# Tuning a minibinder against muconolactone Delta-isomerase

The target is muconolactone Delta-isomerase, a bacterial enzyme involved in breaking down aromatic compounds.

Target sequence: MEFLVRQENRMPVMPAEEAARIKAAEREYAQQLRDRGILRRLWRVPGTRTAIGWYEADDATELHDVLSGLPTFPWQTITVEALATHPQEQPLRRE

Starting minibinder, 94 residues: SEEFYDLGEKGKYYIKVLKKMLETVEDKTLRGAIQALIYLLENGLISEERIKALIAFVVAYAEKEGLDDDNAVDMLMNILEEIEDIIEEMKAAQ

Modelled complex:
């Protein structure tokens, strides 16, 4: 299944070296998701700190497990849109 | 009429963090924004309008200079956004 995930990250104020470690861990985690074919693409919404991600997972439970594994998950506001295959992506019937 | 908010102990903590950031930030524009926020905090001049103006400035500057993932920009934005949240909470309590 494919999902479009909007993520706004509101990390609390903390020591700079701690923030940098968390950001580096999140970059590493995201790279692992790309290597596994789960995170297909990631965009920044211009003029905002919001990201939009195209995720592929077996179901909503797997997507939740993936998202809750993010180092910054506790500070994210997340919205999810599940995507179904559009009929125009299906091969035309031959008769 | 502009309304000013007292952030109490949180304001003192933000000043400490911002002054620590000035020890390592070299970008003159970012330093100027950090110094402006310190001035507002120290002088009781925090308002919704001024915080929104600083947010807009930092966002525009970071986009222009390709600093979207810069650690100092992120920390400054985190502080500004927390202050904005505190202001919204104080307004809701009025």
């Amino acid at each position: 299944m494919e999902f479009l995930v909007r993520q706004e990250n509101r990390m609390p104020v903390m020591p700079a070296e701690e923030a940098a470690r968390i950001k580096a861990a999140e970059r590493e985690y995201a790279q692992q998701l790309r290597d596994r074919g789960i995170l297909r693409r990631l965009w920044r919404v211009p003029g905002t700190r919001t990201a939009i991600g195209w995720y592929e997972a077996d179901d909503a439970t797997e997507l939740h497990d993936v998202l809750s594994g993010l180092p910054t998950f506790p500070w994210q506001t997340i919205t999810v849109e599940a995507l179904a295959t559009h009929p125009q992506e299906q091969p035309l019937r031959r008769e | 009429s502009e309304e000013f908010y007292d952030l109490g102990e949180k304001g003192k903590y933000y000043i400490k963090v911002l002054k620590k950031m000035l020890e390592t930030v070299e970008d003159k524009t970012l330093r100027g924004a950090i110094q402006a926020l310190i001035y507002l905090l120290e002088n009781g001049l925090i308002s919704e309008e001024r915080i929104k103006a600083l947010i807009a400035f930092v966002v525009a500057y970071a986009e222009k200079e390709g600093l979207d993932d810069d650690n100092a920009v992120d920390m400054l934005m985190n502080i500004l956004e927390e202050i904005e949240d505190i202001i919204e909470e104080m307004k809701a309590a009025q």

The site on the target spans a loop from Arg10 to Pro15, the following helix with Lys23 and Arg27, Arg44 on a strand, and a second loop from Pro46 to Arg49. All structures and changes in binding here are computed predictions, not measurements.

Each candidate makes one mutation in the reference, the best binder so far, and replaces it only if predicted binding improves.

## 1. Methionine 75 to tyrosine

Problem: In helix 4 of the starting binder, what does changing methionine 75 to tyrosine do?

Solution: Predicted binding is greatly improved. Methionine rests against target Val13, whereas tyrosine lies against Met14, Ala16 and Ala19 and hydrogen-bonds to the Met14 backbone. Its broad ring and hydroxyl probably outweigh losses elsewhere, including the contacts of binder Tyr13 and Val17 with target Val13. This candidate becomes the reference.

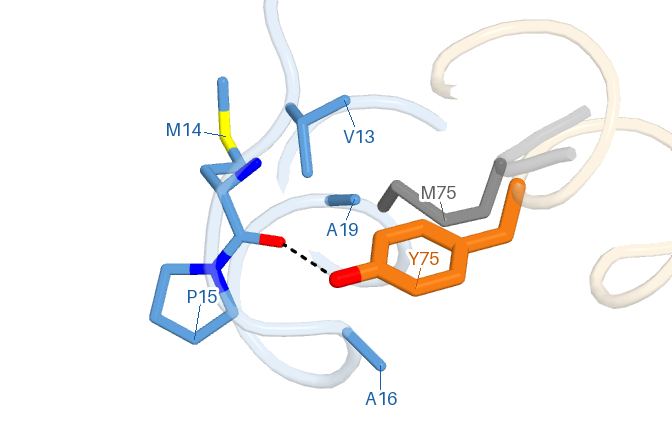
Methionine 75 to tyrosine, with the old side chain gray, the new one orange, and target Val13 through Ala16 and Ala19 blue. The close-ups each come from a single predicted structure, whose polar contacts are dashed; the description keeps to bonds found in a majority of the models.

## 2. Glutamate 82 to tyrosine

Problem: Further along helix 4, how does glutamate 82 to tyrosine fare?

Solution: The candidate is predicted to bind far worse. Glutamate lies against target Val13 and hydrogen-bonds to its backbone, while tyrosine yields no reliable model of the complex. A carboxylate may suit this exposed backbone better than a bulky ring.

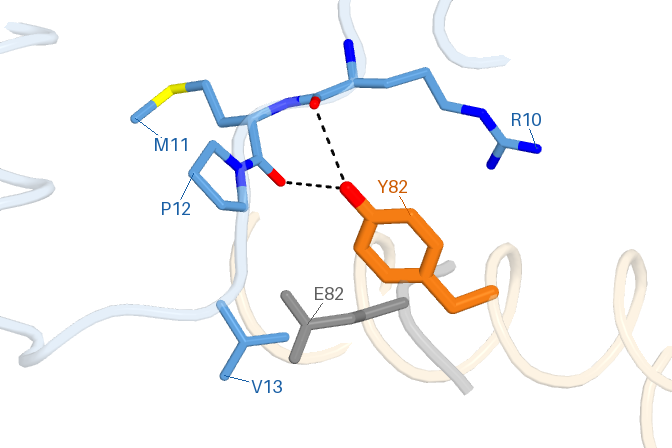
Glutamate 82 to tyrosine, beside target Arg10 through Val13.

## 3. Glutamate 82 to isoleucine

Problem: What follows from changing glutamate 82 to isoleucine instead?

Solution: Predicted binding is sharply reduced, and the binder's placement becomes uncertain. Isoleucine looks like a natural partner for target Val13, but its side chain cannot hydrogen-bond. Together with the tyrosine result, this suggests that hydrophobic contact cannot replace glutamate's bond to the backbone.

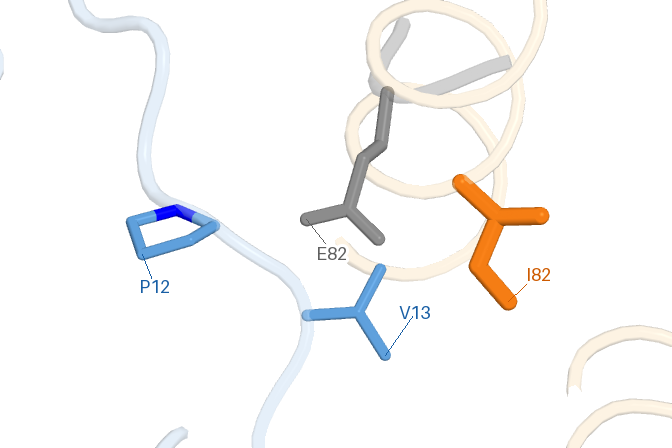
Glutamate 82 to isoleucine, overlaid on the reference pose near target Pro12 and Val13.

## 4. Glutamate 81 to aspartate

Problem: Glutamate 81 to aspartate shortens an acid on helix 4. What is the effect?

Solution: It is expected to hurt considerably. Aspartate keeps the contact with target Arg10 and the salt bridge to Arg49, but a backbone hydrogen bond with Arg10 disappears. Binder Asp74 also loses its bridge to target Arg49. Charge is conserved, so reach may be what matters here.

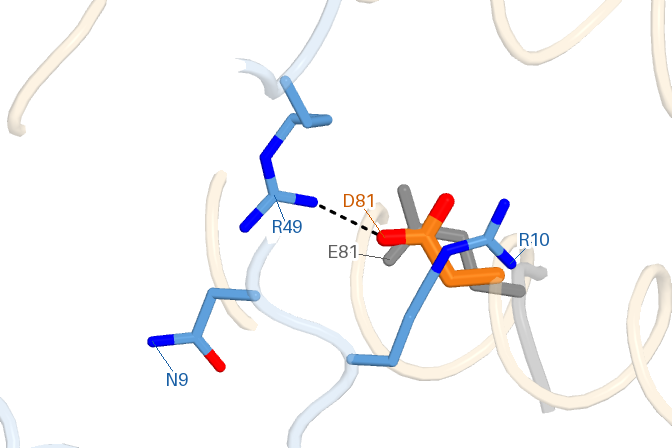
Glutamate 81 to aspartate, with target Asn9, Arg10 and Arg49.

## 5. Glutamate 84 to aspartate

Problem: How does the same shortening play out one turn later, as glutamate 84 to aspartate?

Solution: Predicted binding is essentially unchanged. Glutamate forms a salt bridge with target Arg10, while aspartate finds no lasting partner. That bridge may be dispensable, or offset by new links from binder Asn78 and Asp85 to target Met11 and Arg49, respectively. The reference keeps Glu84.

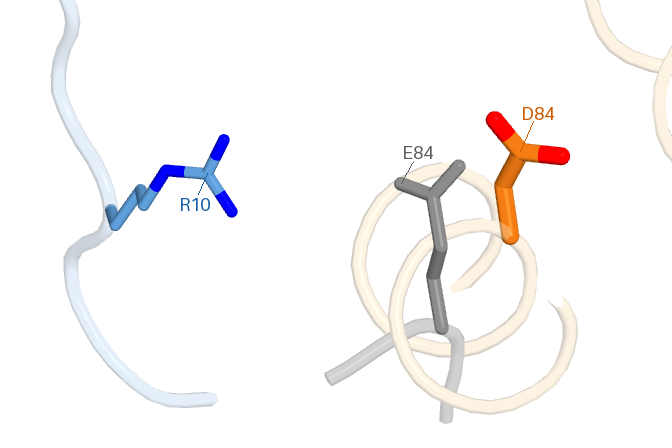
Glutamate 84 to aspartate, near target Arg10.

## 6. Glutamate 81 to proline

Problem: What does glutamate 81 to proline do within helix 4?

Solution: This candidate is predicted to bind much worse. Glutamate engages target Arg10 and Arg49, but with proline no trustworthy arrangement emerges. Proline is short and lacks the amide hydrogen that holds a helix together, so it may both lose contact and distort its neighbours.

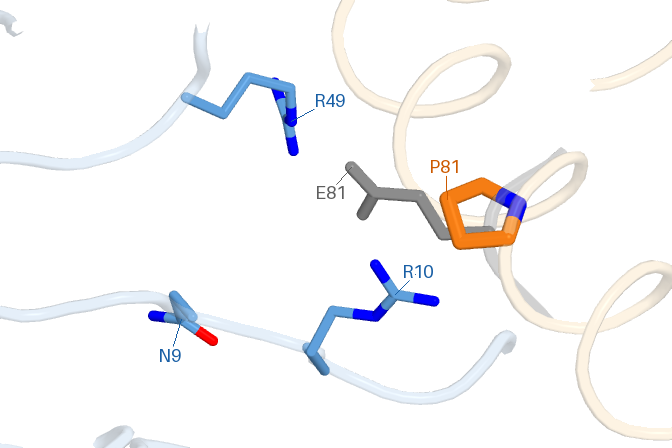
Glutamate 81 to proline, placed on the reference pose by target Asn9, Arg10 and Arg49.

## 7. Aspartate 85 to glutamate

Problem: Aspartate 85 to glutamate lengthens an acid on helix 4. How does it compare?

Solution: Predicted binding is greatly reduced. Aspartate forms a salt bridge with target Arg10, and the glutamate version cannot be placed with confidence. The pairing may need exact spacing, though the contacts do not explain so large an effect.

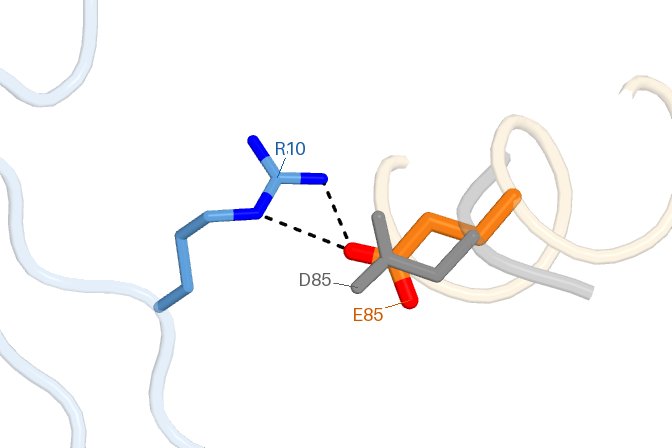
Aspartate 85 to glutamate, beside target Arg10.

## 8. Aspartate 85 to proline

Problem: At the same position, what comes of aspartate 85 to proline?

Solution: The mutation is expected to hurt badly, and it leaves the bound arrangement unresolved. Proline has no charge to offer target Arg10 and may bend the helix. Both replacements point to a preference for a short acid here.

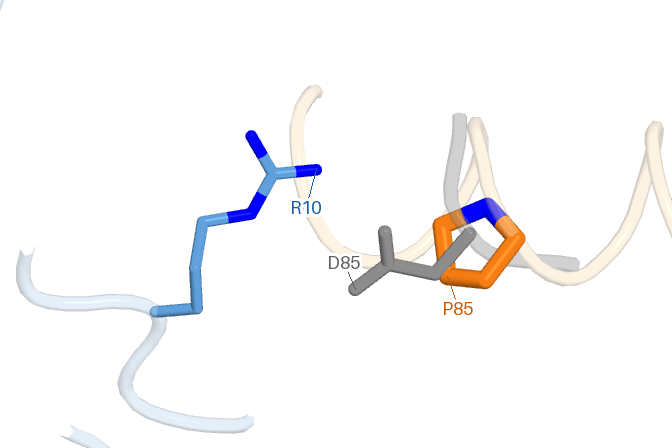
Aspartate 85 to proline, superimposed on the reference pose near target Arg10.

## 9. Tyrosine 75 to isoleucine

Problem: How does the binder respond to tyrosine 75 to isoleucine in helix 4?

Solution: It is predicted to bind far worse, with no dependable model of the complex. Isoleucine is hydrophobic, but it lacks a hydroxyl for the target's Met14 backbone and probably cannot stretch across Ala16 and Ala19 as the ring does.

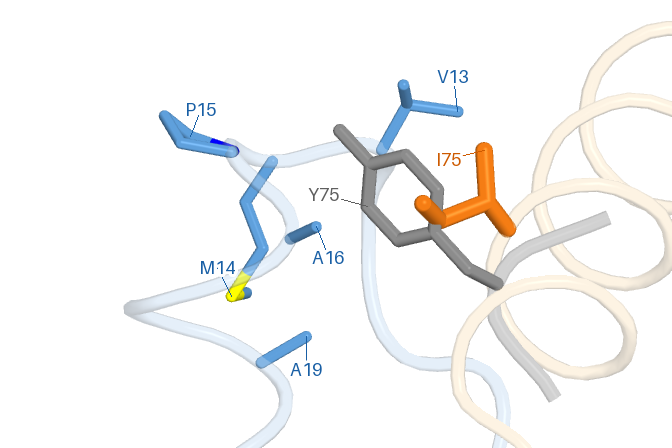
Tyrosine 75 to isoleucine, with target Val13 through Ala16 and Ala19.

## 10. Aspartate 69 to glutamate

Problem: In the binder loop before helix 4, what is the effect of aspartate 69 to glutamate?

Solution: Predicted binding is strongly reduced. Aspartate holds target Lys23 through a salt bridge and a backbone hydrogen bond, while glutamate leaves the docking uncertain. An extra methylene group may make it hard to satisfy both interactions at once.

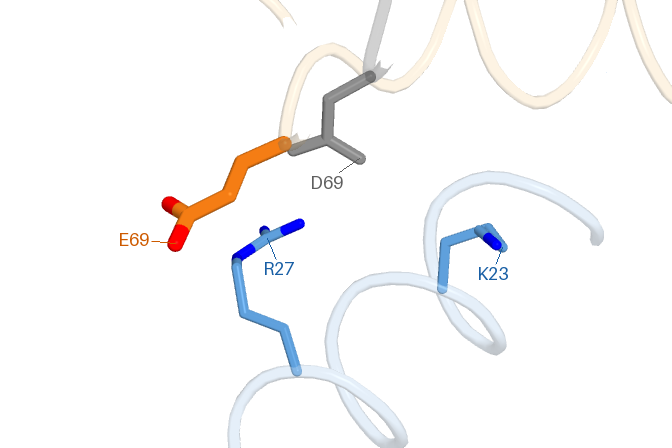
Aspartate 69 to glutamate, near target Lys23 and Arg27.

## 11. Asparagine 71 to tryptophan

Problem: Near the start of helix 4, how does asparagine 71 to tryptophan turn out?

Solution: It is expected to hurt a great deal. Asparagine hydrogen-bonds to target Lys23, and with tryptophan the binder has no convincing position. The indole ring cannot accept that bond as an amide does, and its bulk may crowd the target's helix.

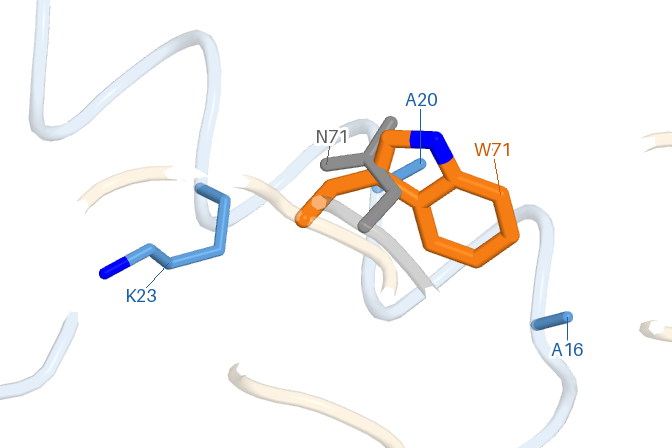
Asparagine 71 to tryptophan, beside target Ala16, Ala20 and Lys23.

## 12. Asparagine 78 to tyrosine

Problem: What does asparagine 78 to tyrosine, also on helix 4, bring?

Solution: The candidate is predicted to bind much worse. Asparagine only grazes target Met11, Pro12, Val13 and Arg49, yet tyrosine gives no reliable complex. Light contact need not mean spare room, and the ring may be too large for this gap.

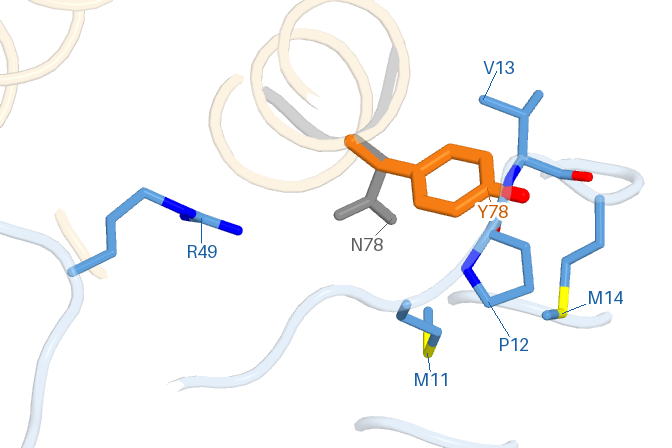
Asparagine 78 to tyrosine, overlaid on the reference pose among target Met11 through Met14 and Arg49.

## 13. Isoleucine 55 to lysine

Problem: On helix 3, what happens with isoleucine 55 to lysine?

Solution: Predicted binding is greatly improved, and Lys55 joins Tyr75 in the reference. Isoleucine has no lasting target contact, and lysine merely brushes target Gly47. Elsewhere, binder Asn78 now hydrogen-bonds to the target's Met11 backbone and rests on Val13, while binder Asp85 pairs with target Arg49. Candidate 5 shows similar shifts without benefit, so the contacts leave this gain largely unexplained.

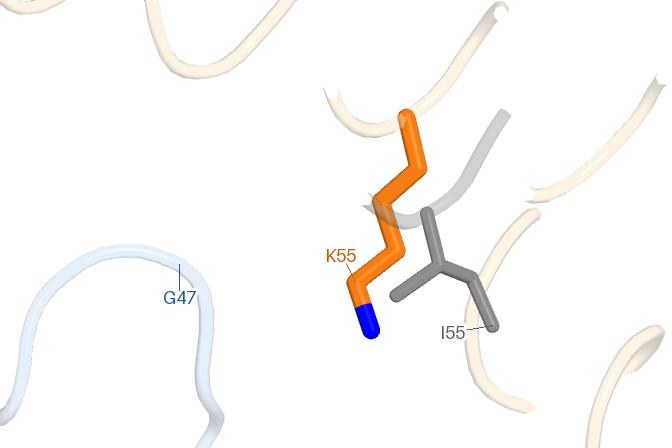
Isoleucine 55 to lysine, near target Gly47.

## 14. Tyrosine 75 to alanine

Problem: Back on helix 4, how does tyrosine 75 to alanine compare?

Solution: This binder is predicted to bind far worse. Tyrosine covers target Val13 through Ala16 and Ala19 and bonds to the Met14 backbone, whereas alanine scarcely reaches Ala16. With methionine and isoleucine also falling short, a large ring with a polar tip appears best suited to this patch.

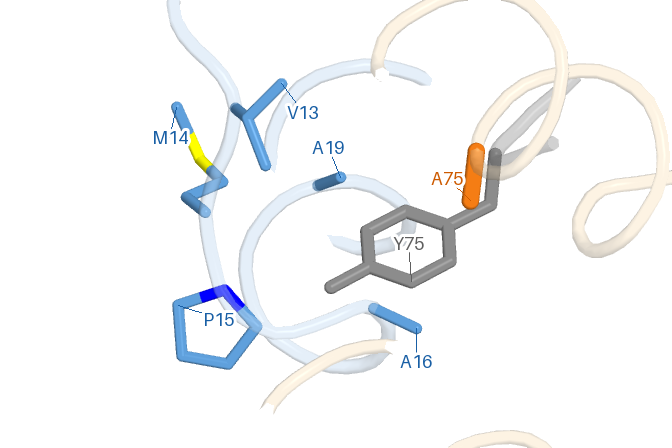
Tyrosine 75 to alanine, facing target Val13 through Ala16 and Ala19.

## 15. Asparagine 71 to methionine

Problem: Asparagine 71 to methionine puts a flexible, nonpolar side chain early in helix 4. What results?

Solution: Predicted binding is reduced. The hydrogen bond to target Lys23 gives way to contact with Ala20, and binder Asp69 loses both of its links to target Lys23. A small hydrophobic contact seems poor compensation for that polar network.

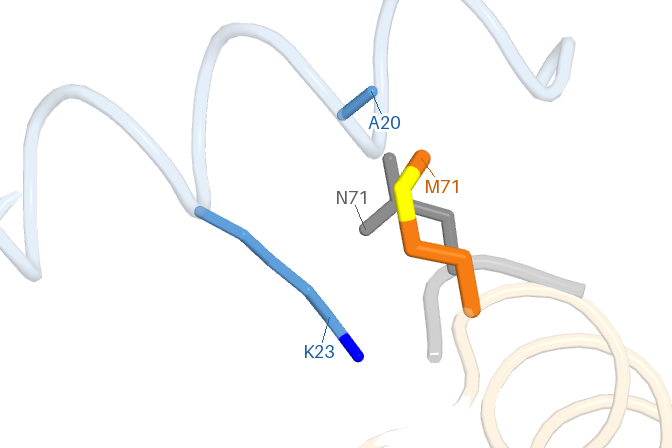
Asparagine 71 to methionine, with target Ala20 and Lys23.

## 16. Asparagine 78 to glutamate

Problem: Asparagine 78 to glutamate adds an acid to helix 4. How does it fare?

Solution: It is expected to hurt severely. In the current reference, asparagine bonds to the target's Met11 backbone and touches Val13; glutamate leaves the pose in doubt. Like tyrosine, it is larger and lacks the side-chain amide, which probably donates a hydrogen bond to a backbone carbonyl.

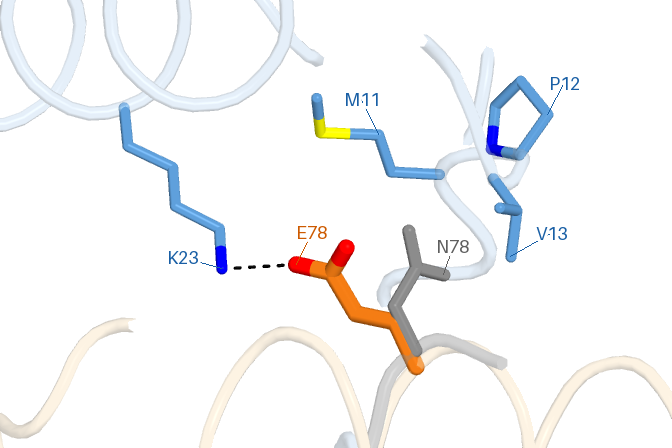
Asparagine 78 to glutamate, with target Met11 through Val13 and Lys23.

## 17. Asparagine 71 to tyrosine

Problem: What is the effect of asparagine 71 to tyrosine, an aromatic residue with a hydroxyl?

Solution: The candidate is predicted to bind worse. Tyrosine gives up the hydrogen bond to target Lys23 and finds no stable substitute, while binder Asp69 lets go of target Lys23 and Arg27. All three replacements suggest that the compact amide helps organize this polar cluster.

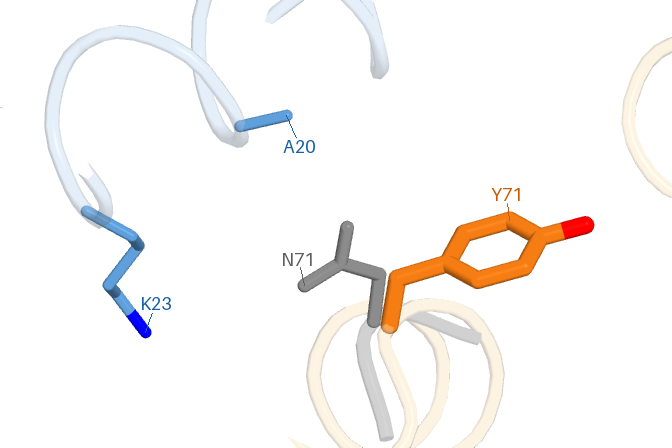
Asparagine 71 to tyrosine, beside target Ala20 and Lys23.

## 18. Glutamate 81 to phenylalanine

Problem: Glutamate 81 to phenylalanine exchanges a charge on helix 4 for a ring. What follows?

Solution: Predicted binding is improved, and the mutation is kept. In the reference carrying Lys55, glutamate leans on target Arg49 without a salt bridge. Phenylalanine spreads over target Gly47, Thr48 and Arg49. Binder Asp74 gains a bridge to target Arg44, although binder Asn78 slips off target Val13. Given the aspartate and proline results, covering surface seems to matter more here than charge.

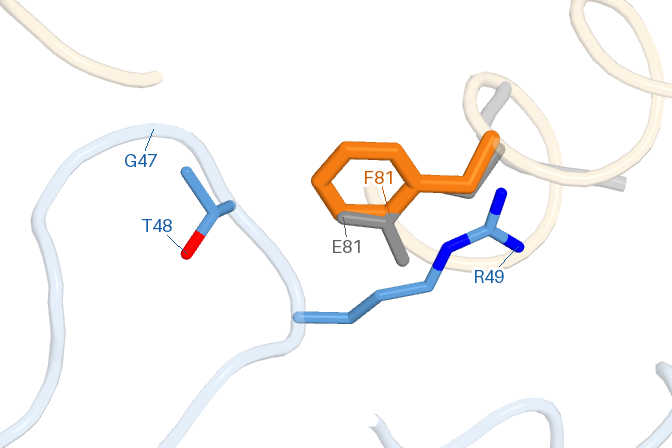
Glutamate 81 to phenylalanine, against target Gly47, Thr48 and Arg49.

## What the target wants from a binder

The best design combines isoleucine 55 to lysine, methionine 75 to tyrosine and glutamate 81 to phenylalanine. It is predicted to bind far better than the start, and its interface is modelled with confidence.

Final sequence: SEEFYDLGEKGKYYIKVLKKMLETVEDKTLRGAIQALIYLLENGLISEERIKALKAFVVAYAEKEGLDDDNAVDYLMNILFEIEDIIEEMKAAQ

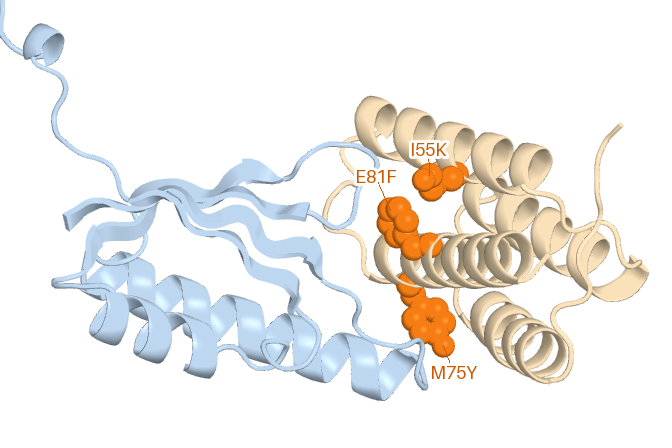
The whole final complex, with the target pale blue, the binder pale orange, and the mutated Lys55, Tyr75 and Phe81 side chains as orange spheres.

The predictions favor an interface carried by binder helix 4 and the loop before it. Two rings supply broad contact: Tyr75 over the target's Val13 to Ala19 patch, where it also bonds to the backbone, and Phe81 over Gly47 to Arg49. On helix 3, lysine is preferred to isoleucine at position 55, for reasons that remain unclear.

Around the rings, the predictions favor polar side chains of particular lengths. Binder Asn78 and Glu82 bond to the target backbone at Met11 and Val13. Binder Asp69 and Asn71 hold target Lys23, and binder Asp85 pairs with target Arg10 and Arg49.

The changes to avoid are prolines in helix 4, larger residues at 71 or 78, longer acids at 69 or 85, smaller residues at 75 or 81, and hydrophobic replacements at 82. Although the site is rich in positive charge, an acid is expected to help only where its length and position fit.